The target is a DUF7718 domain-containing protein from Bacteria candidate phyla.

Target sequence: MAEKRYLLPVWTDTRIRHYHRTEGRRIVEFSLQLEVEVQGAWREVIRYDTAHDFAHIDRFTLPGKRRKERLELEYAEALTRAERDLKHNWYAYRERFLRGEFP

Starting nanobody, numbered sequentially along the chain: QVQLQESGGGLVQTGGSLRLSCKASGRTSNIYTMAWSRQAPGKQREFVASIIWKSGDTYYSGSVKGRFTVSRDNAKETVYLQMNDLKPEDSAVYYCAAMRVLDYDDPSGPSSYWGRGTQVTVSS

Predicted structure:
Amino acid sequence: MAEKRYLLPVWTDTRIRHYHRTEGRRIVEFSLQLEVEVQGAWREVIRYDTAHDFAHIDRFTLPGKRRKERLELEYAEALTRAERDLKHNWYAYRERFLRGEFP
Amino acid sequence: QVQLQESGGGLVQTGGSLRLSCKASGRTSNIYTMAWSRQAPGKQREFVASIIWKSGDTYYSGSVKGRFTVSRDNAKETVYLQMNDLKPEDSAVYYCAAMRVLDYDDPSGPSSYWGRGTQVTVSS
């Protein structure tokens, strides 16, 4: 069993929280979350994770609404998509979130 | 600890160009992102552009996209901001920032370093 945990700042108020765990060569769980600091508190913007035994995306608005979408992907593929998506799109997601929109 | 020194600011006419530089020194090995921000008098500091240190991926605010280009010279540990088609509303102090990789479990402590800034003034 192995874990990878790191927190990557993409901007002074924006960061990606990365967690995954492997058993052998298999990804058995992961969580990747884009976070934005608002008025001294870090807020969830979008999260890819495996919390309910399948990969899914949670999207959050600044006022606190939540939208969930199931990913029909193997965990390794879902993790790769999550990494690419968050690293390439964080600025757009941040801007929508700060306007009160879904990322 | 990281020290950042901006240069290249100045006075330029509308439609002109400037190139800003930011040299990083000190313990630069943990830098993840380099970025430019700006602040005009009486306004909040705003994001301008950023570049991921290792990949070279770039990101821009909407107000500068298509006019400004951020780039990096790995050998010189320097980030550049090429500013074209400058407008009076681009007048500001431009700051370079560096953001380090953070501890997942304890992200407290300084996560970013800032330069002293360089003034850009765009005349009508």

All structures here are computer models, and every effect on binding is predicted from those models rather than measured.

What happens when the first step makes the replacement V101L in the nanobody's CDR3?

Prediction: The replacement is tolerated, with essentially no change in predicted binding. Val101 has no consistent contact with the target, and the longer leucine only grazes target Leu7. The extra carbon seems to bury too little surface to matter, so the starting sequence remains the working design.

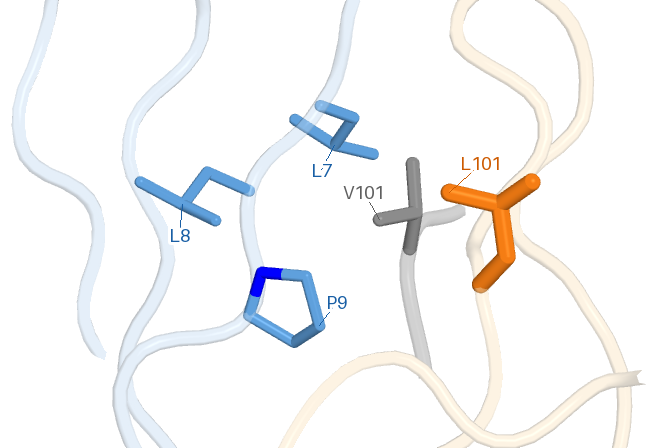
V101L is shown near target Leu7, Leu8 and Pro9, with the old side chain in gray, the new one in orange and target residues in blue. In every panel, a dashed line is a polar contact in that particular model; the description keeps to bonds found in a majority of the models.

How does the design respond to D105F, also in CDR3?

Prediction: Modelled binding stays about level. The binder's Asp105 forms a salt bridge with target Arg5, whereas phenylalanine rests against that same arginine. An aromatic ring can pair well with an arginine side chain, so one useful interaction may simply be standing in for another. Asp105 is retained.

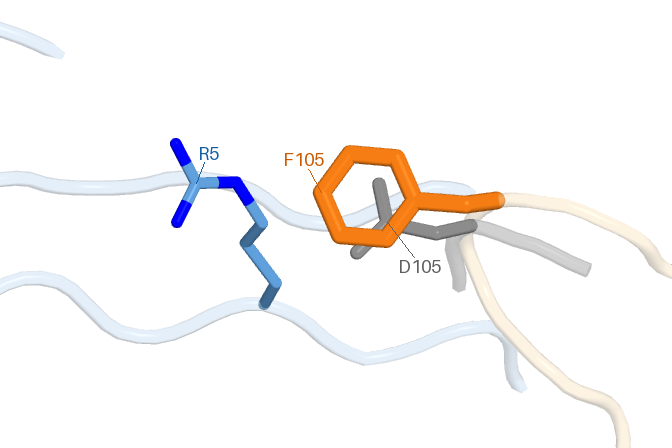
D105F is shown with target Arg5.

What does D103G do in the same loop?

Prediction: The predicted effect is neutral. Both aspartate and glycine make only glancing contact with target Leu7, so removing the side chain costs little directly. The neighboring binder residue Leu102 loses its contact with target Pro9, with no evident penalty. The working design is unchanged.

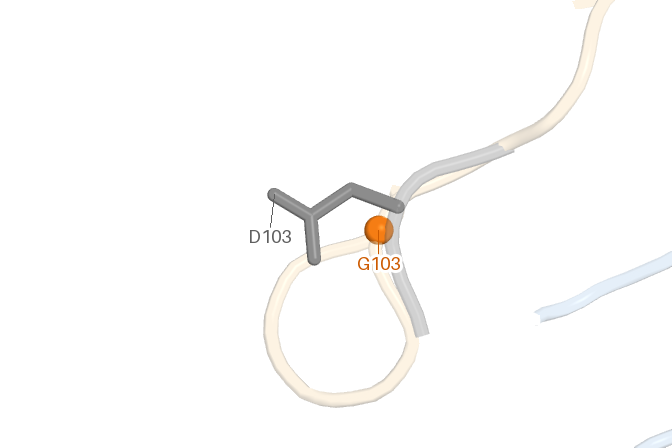
D103G is shown with no target residue close enough to be drawn.

What follows from combining Y32F in CDR1, D57N in CDR2 and Y104S in CDR3?

Prediction: Predicted binding is stronger. Phe32 keeps the tyrosine's contacts with Leu8 and Pro9 on a target strand and also reaches Lys87 on a target helix. Asn57 donates or accepts a hydrogen bond at target His88, where aspartate had no stable partner. Ser104 stays against target Arg5 and Tyr6, giving up the tyrosine's contacts with Arg17 but hydrogen bonding to the backbone of Tyr6.

Elsewhere, the binder's Thr33 and Ile52 pick up target Val10 and Lys87 respectively, while its Leu102 leaves Pro9. A fuller hold on the helix could explain the gain, though no single replacement can be credited. All three enter the working design.

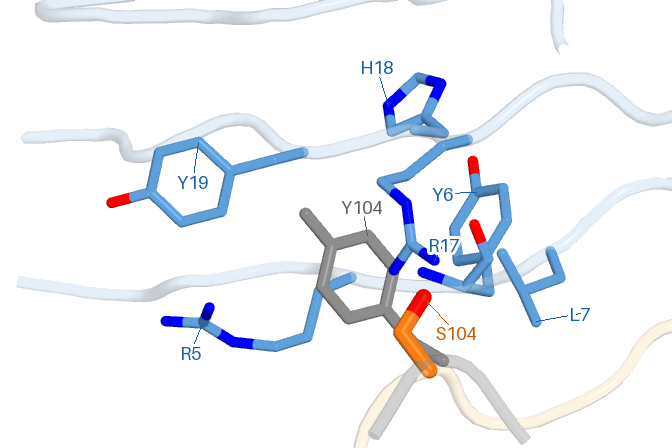
Y104S is shown with target residues including Arg5, Tyr6, Leu7 and Arg17.

How does S50L, in CDR2, compare with this working design?

Prediction: The replacement is predicted to be damaging. The binder's small Ser50 just brushes target Val10 and Trp90, while leucine presses against Trp11 and Trp90. Hydrophobic contact with tryptophan looks attractive, and binder Phe32 also gains target Val10. However, binder Phe47 loses target Trp90, Ile52 loses Lys87, and Ser104 loses its hydrogen bond to Tyr6. The larger side chain probably crowds its neighbors out of place. Ser50 stays.

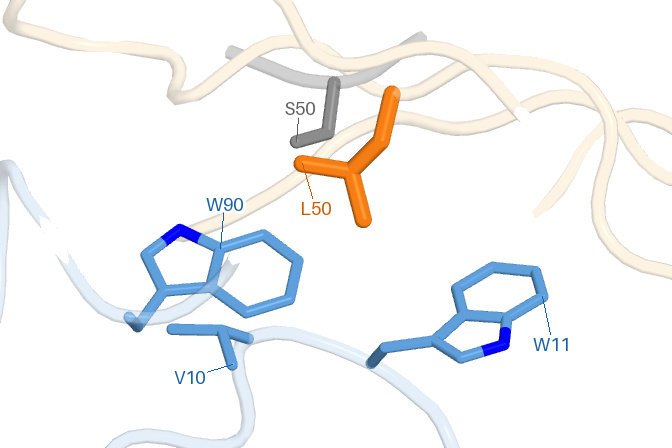
S50L is shown with target Val10, Trp11 and Trp90.

What is the result of Y59L in CDR2 together with M99V and S104Y in CDR3?

Prediction: Predicted binding is much weaker. The variant cannot be placed reliably on the target, so only the contacts put at risk can be described. The binder's Tyr59 hydrogen bonds to the backbone of target Lys87 and lies against His88, Trp90 and Tyr91, and leucine has neither its hydroxyl nor its ring. Binder Met99 spans target Pro9, Trp11 and Thr12, a long reach for valine.

Tyr104 removes the serine hydroxyl that bonds to target Tyr6, but the starting design accommodates tyrosine there. Suspicion therefore falls more on the other two replacements, without proof. None is kept.

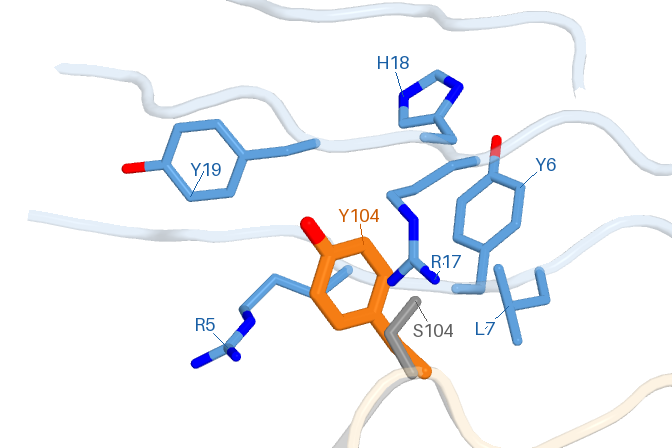
S104Y is shown with target residues including Arg5, Tyr6, Leu7 and Arg17.

How does the binder fare with T33L, N57M, Y59F and V101I, spread across all three CDRs?

Prediction: The predicted effect is negative. Leu33 still touches target Val10 but cannot make the threonine's hydrogen bond to the Pro9 backbone. Met57 trades the hydrogen bond to target His88 for packing against Lys87 and His88. Phe59 stays by the target helix but loses the bond to the Lys87 backbone and the contact with Tyr91. Ile101 meets target Tyr6 and Leu8, just as valine does in the working design.

Together these results suggest that nonpolar contact is a poor substitute for well-placed hydrogen bonds here. The set is discarded.

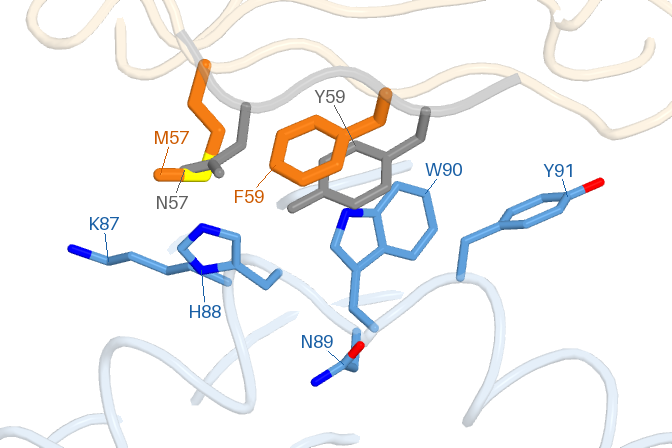
Y59F and N57M are shown with target residues including Lys87, His88, Trp90 and Tyr91.

What does the CDR3 replacement S104L do on its own?

Prediction: It is predicted to be tolerated, with no clear gain or loss. Leucine gives up the serine's hydrogen bond to the backbone of target Tyr6, but its own backbone bonds to that of target Arg5, and it contacts Leu7 as well as Arg5 and Tyr6. The exchange appears even, suggesting that this position has more than one way to engage the strand. Ser104 remains for this step.

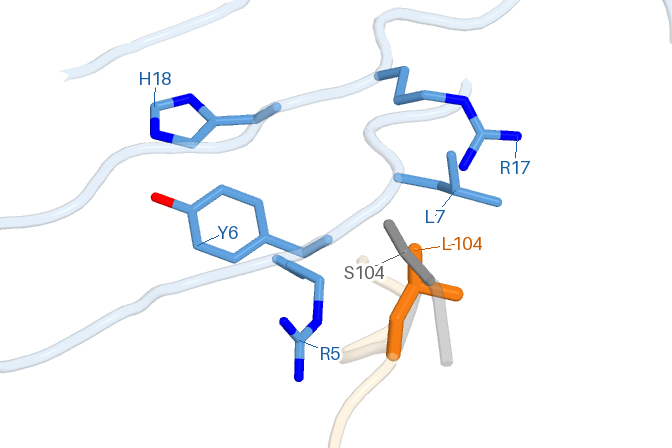
S104L is shown with target residues including Arg5, Tyr6, Leu7 and Arg17.

What happens when I52L in CDR2 accompanies R100K, L102V and S104E in CDR3?

Prediction: The combination is predicted to be advantageous. Leu52 sits against target Lys87 as isoleucine did, and Lys100, like arginine, only skims target Leu7 and Pro9. Val102 preserves both the packing and the backbone-to-backbone hydrogen bond with target Leu7.

The distinct change is at Glu104, which exchanges the serine's contacts with target Tyr6 for a backbone bond to Arg5, packing against Arg5 and Leu7, and a salt bridge with Arg17. Leucine makes a similar backbone bond without a net benefit, so the charge pairing is a plausible source of the gain, although it is not tested alone. All four replacements are carried forward.

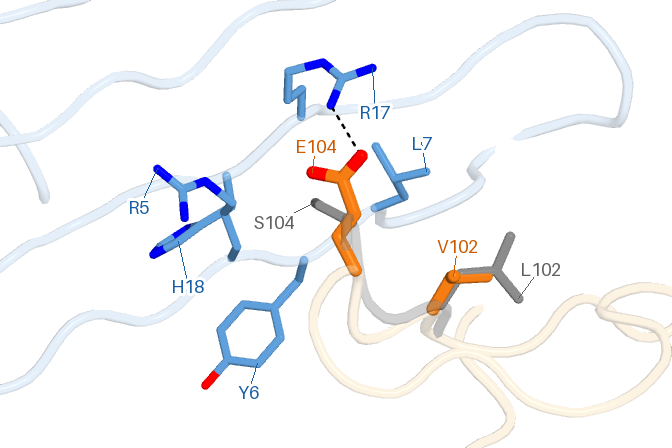
S104E and L102V are shown with target residues including Arg5, Tyr6, Leu7 and Arg17.

What effect does S112T have, toward the end of CDR3?

Prediction: The predicted effect is positive. Neither serine nor threonine holds a lasting contact with the target in this background, and the only contact gained is a distant one, between binder Tyr59 and target Tyr91. The contacts do not really explain the result, though the branched threonine might steady the loop. Thr112 joins the working design.

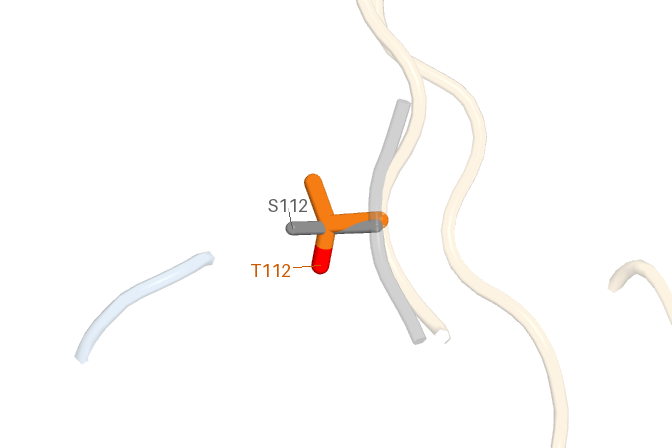
S112T is shown with no target residue near enough to be drawn.

Where does T33V in CDR1, with M99L and K100R in CDR3, leave the design?

Prediction: Modelled binding is weaker. Valine has nearly the shape of threonine but no hydroxyl, so Val33 loses the hydrogen bond to the backbone of target Pro9 and only lightly touches Pro9 and Val10. Leu99 keeps target Pro9 and Trp11 while swapping Thr12 for Val10. Arg100 is as peripheral as lysine.

At the target helix, binder Leu52 loses Lys87, and binder Tyr59 gains His88 but loses Tyr91. The missing hydroxyl is a reasonable suspect, since T33L also appears in a weaker variant, but the replacements cannot be separated. The working design stands.

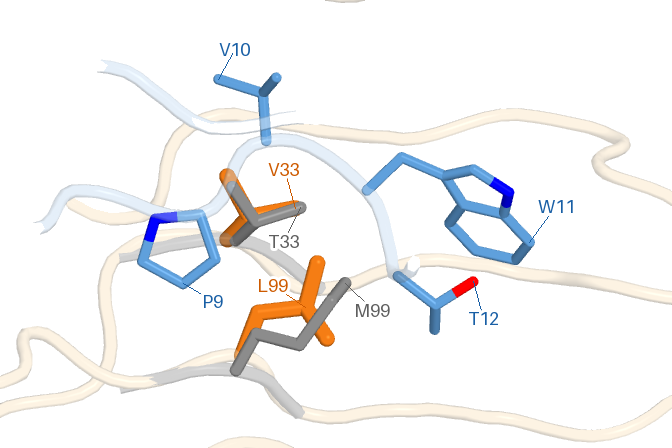
M99L and T33V are shown with target Pro9, Val10, Trp11 and Thr12.

What comes of F32I, Y59F and M99I, one in each CDR?

Prediction: The set is predicted to be severely damaging. The binder shifts on the target. Ile32 retains only target Pro9, whereas phenylalanine also reaches Leu8 and Lys87. Phe59 contacts target Val10, Lys87 and Trp90, but lacks the hydrogen bond to the Lys87 backbone and the contact with Tyr91. Ile99 has the same partners as methionine.

In the shifted pose, binder Ser50 bonds to the backbone of target Val10, Ser61 meets Tyr91, and Leu52 moves from Lys87 to Leu8. Binder Thr33 and Val101 lose target Val10 and Tyr6 respectively. The ring at 32 and the hydroxyl at 59 may together hold the binder in register. These replacements are dropped.

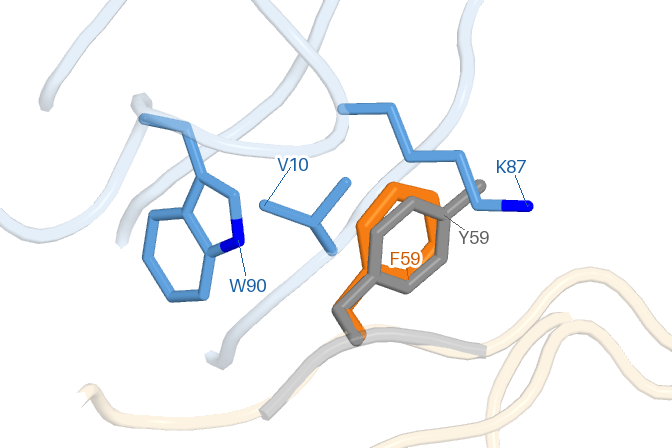
Y59F is shown with target Val10, Lys87 and Trp90, with the old binder laid onto the new pose.

How do T33L in CDR1 and V101F, V102L and D105T in CDR3 act together?

Prediction: The predicted effect is strongly negative. No dependable binding arrangement emerges, so the new contacts are unknown. Leu33 again removes the hydroxyl that bonds to target Pro9, and Phe101 puts a large ring where valine fits against target Tyr6 and Leu8. Either could disturb the fit along the strand. Leu102, beside target Leu7, was present in earlier working designs, and position 105, beside target Arg5, has already accepted phenylalanine, so these seem less likely causes. Nothing is carried forward.

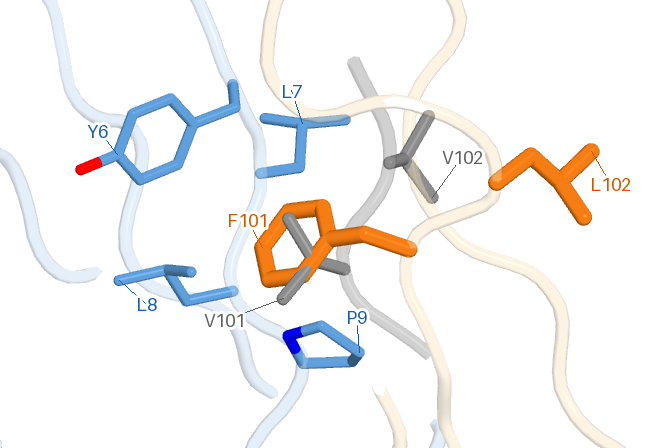
V101F and V102L are shown with target Tyr6, Leu7, Leu8 and Pro9, with the variant laid onto the earlier design's pose.

What does D103G do in CDR3 of the current working design?

Prediction: This time predicted binding is weaker. Aspartate and glycine both sit at the fringe of target Arg5 and Tyr6, but the neighboring binder residue Glu104 loses its contact with target Leu7. Glycine makes a backbone more flexible, which may matter more with Val102 and Glu104 on either side than it did in the starting loop. A replacement that is neutral in one background need not be neutral in another. Asp103 stays.

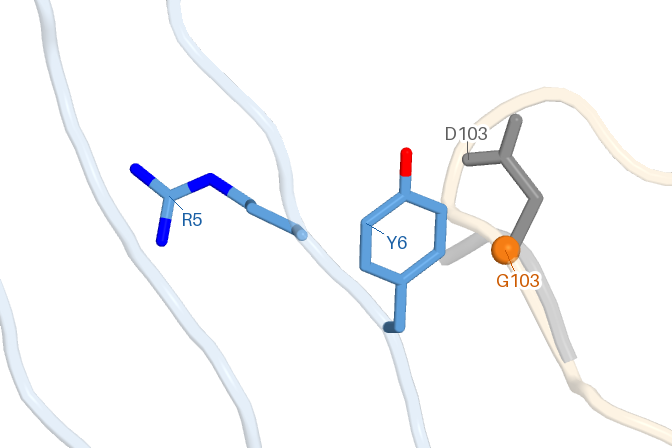
D103G is shown with target Arg5 and Tyr6.

How does S55D, in CDR2, affect the design?

Prediction: The replacement is predicted to be advantageous. The binder's Ser55 has no regular partner on the target, while aspartate lies against target Lys87 and forms a salt bridge with it. Binder Phe32 and Leu52 already flank that lysine, so a negative charge appears to complete its surroundings. Because this replacement is made alone, the gain can be assigned to it. Asp55 is adopted.

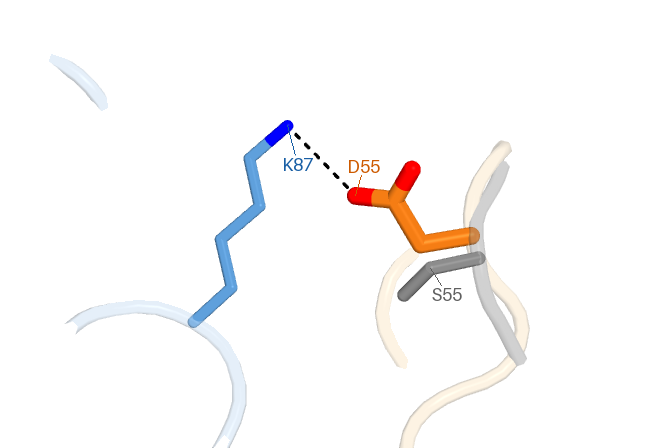
S55D is shown with target Lys87.

What happens with N57R and Y59I in CDR2 plus M99K in CDR3?

Prediction: Computed binding is far weaker. Arg57 touches and hydrogen bonds to target His88, which asparagine only grazes in the working design. Ile59 contacts target His88 and Trp90 but loses Tyr91 and the bond to the Lys87 backbone. Lys99 lies along target Pro9, Val10 and Trp11, bringing a charge to a nonpolar patch that probably suits methionine better.

Binder Thr33 loses both its bond to target Pro9 and its contact with Val10, and binder Ala35 leaves Trp11. New contacts from binder Ser37 and Trp114 to target Trp11, and from Ser61 to Tyr91, evidently do not compensate. The working design is retained.

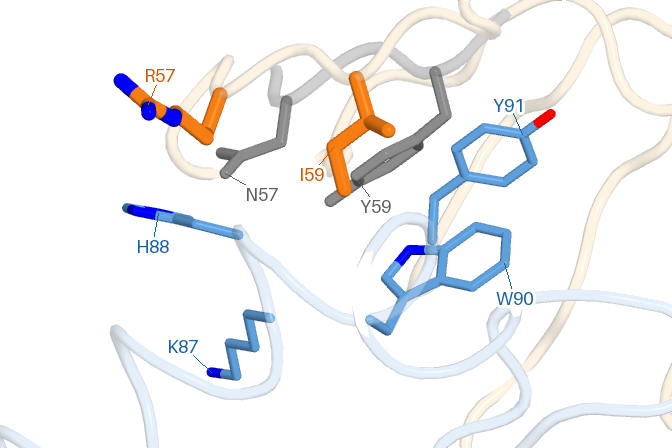
Y59I and N57R are shown with target Lys87, His88, Trp90 and Tyr91.

The best design overall is the one reached with S55D. Relative to the start it carries Y32F, I52L, S55D, D57N, R100K, L102V, Y104E and S112T. Its predicted binding is much stronger, and its interface is modelled with confidence.

Final nanobody sequence: QVQLQESGGGLVQTGGSLRLSCKASGRTSNIFTMAWSRQAPGKQREFVASILWKDGNTYYSGSVKGRFTVSRDNAKETVYLQMNDLKPEDSAVYYCAAMKVVDEDDPSGPSTYWGRGTQVTVSS

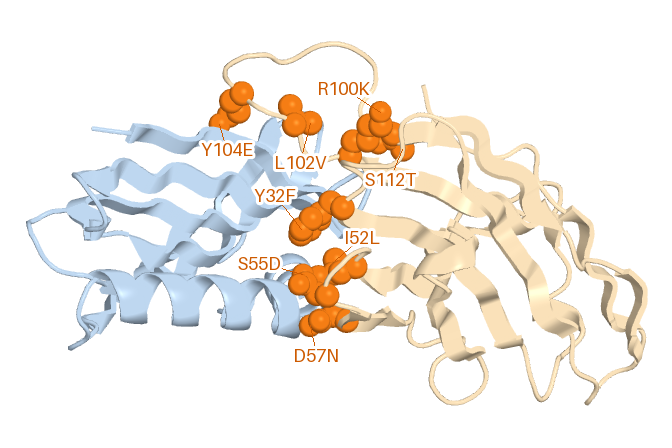
The whole final complex is shown with the target in pale blue, the binder in pale orange and the side chains that differ from the start as orange spheres.

For this target, the predictions favor a binder that holds both the strand from Arg5 to Trp11 and the helix bearing Lys87, Trp90 and Tyr91. Along the strand, binder positions 102 and 104 supply backbone hydrogen bonds, Val101 and Val102 supply compact nonpolar contact, and the Thr33 hydroxyl bonds to the backbone of target Pro9. The binder's Ala35, Phe47 and uncharged Met99 cover target Trp11. At the helix, the favored binder residues are an aromatic ring at 32, an aliphatic side chain at 52 and tyrosine at 59. Acidic side chains at binder positions 55 and 104 suit target Lys87 and Arg17, with the more direct evidence for Asp55. Threonine is favored at 112 for reasons that remain unclear.

The predictions argue against leucine's bulk at binder position 50 and against glycine at 103 in the final loop. They also discourage replacing Thr33, Tyr59 or Met99: every variant that does so is predicted to bind more weakly, although each also carries other replacements.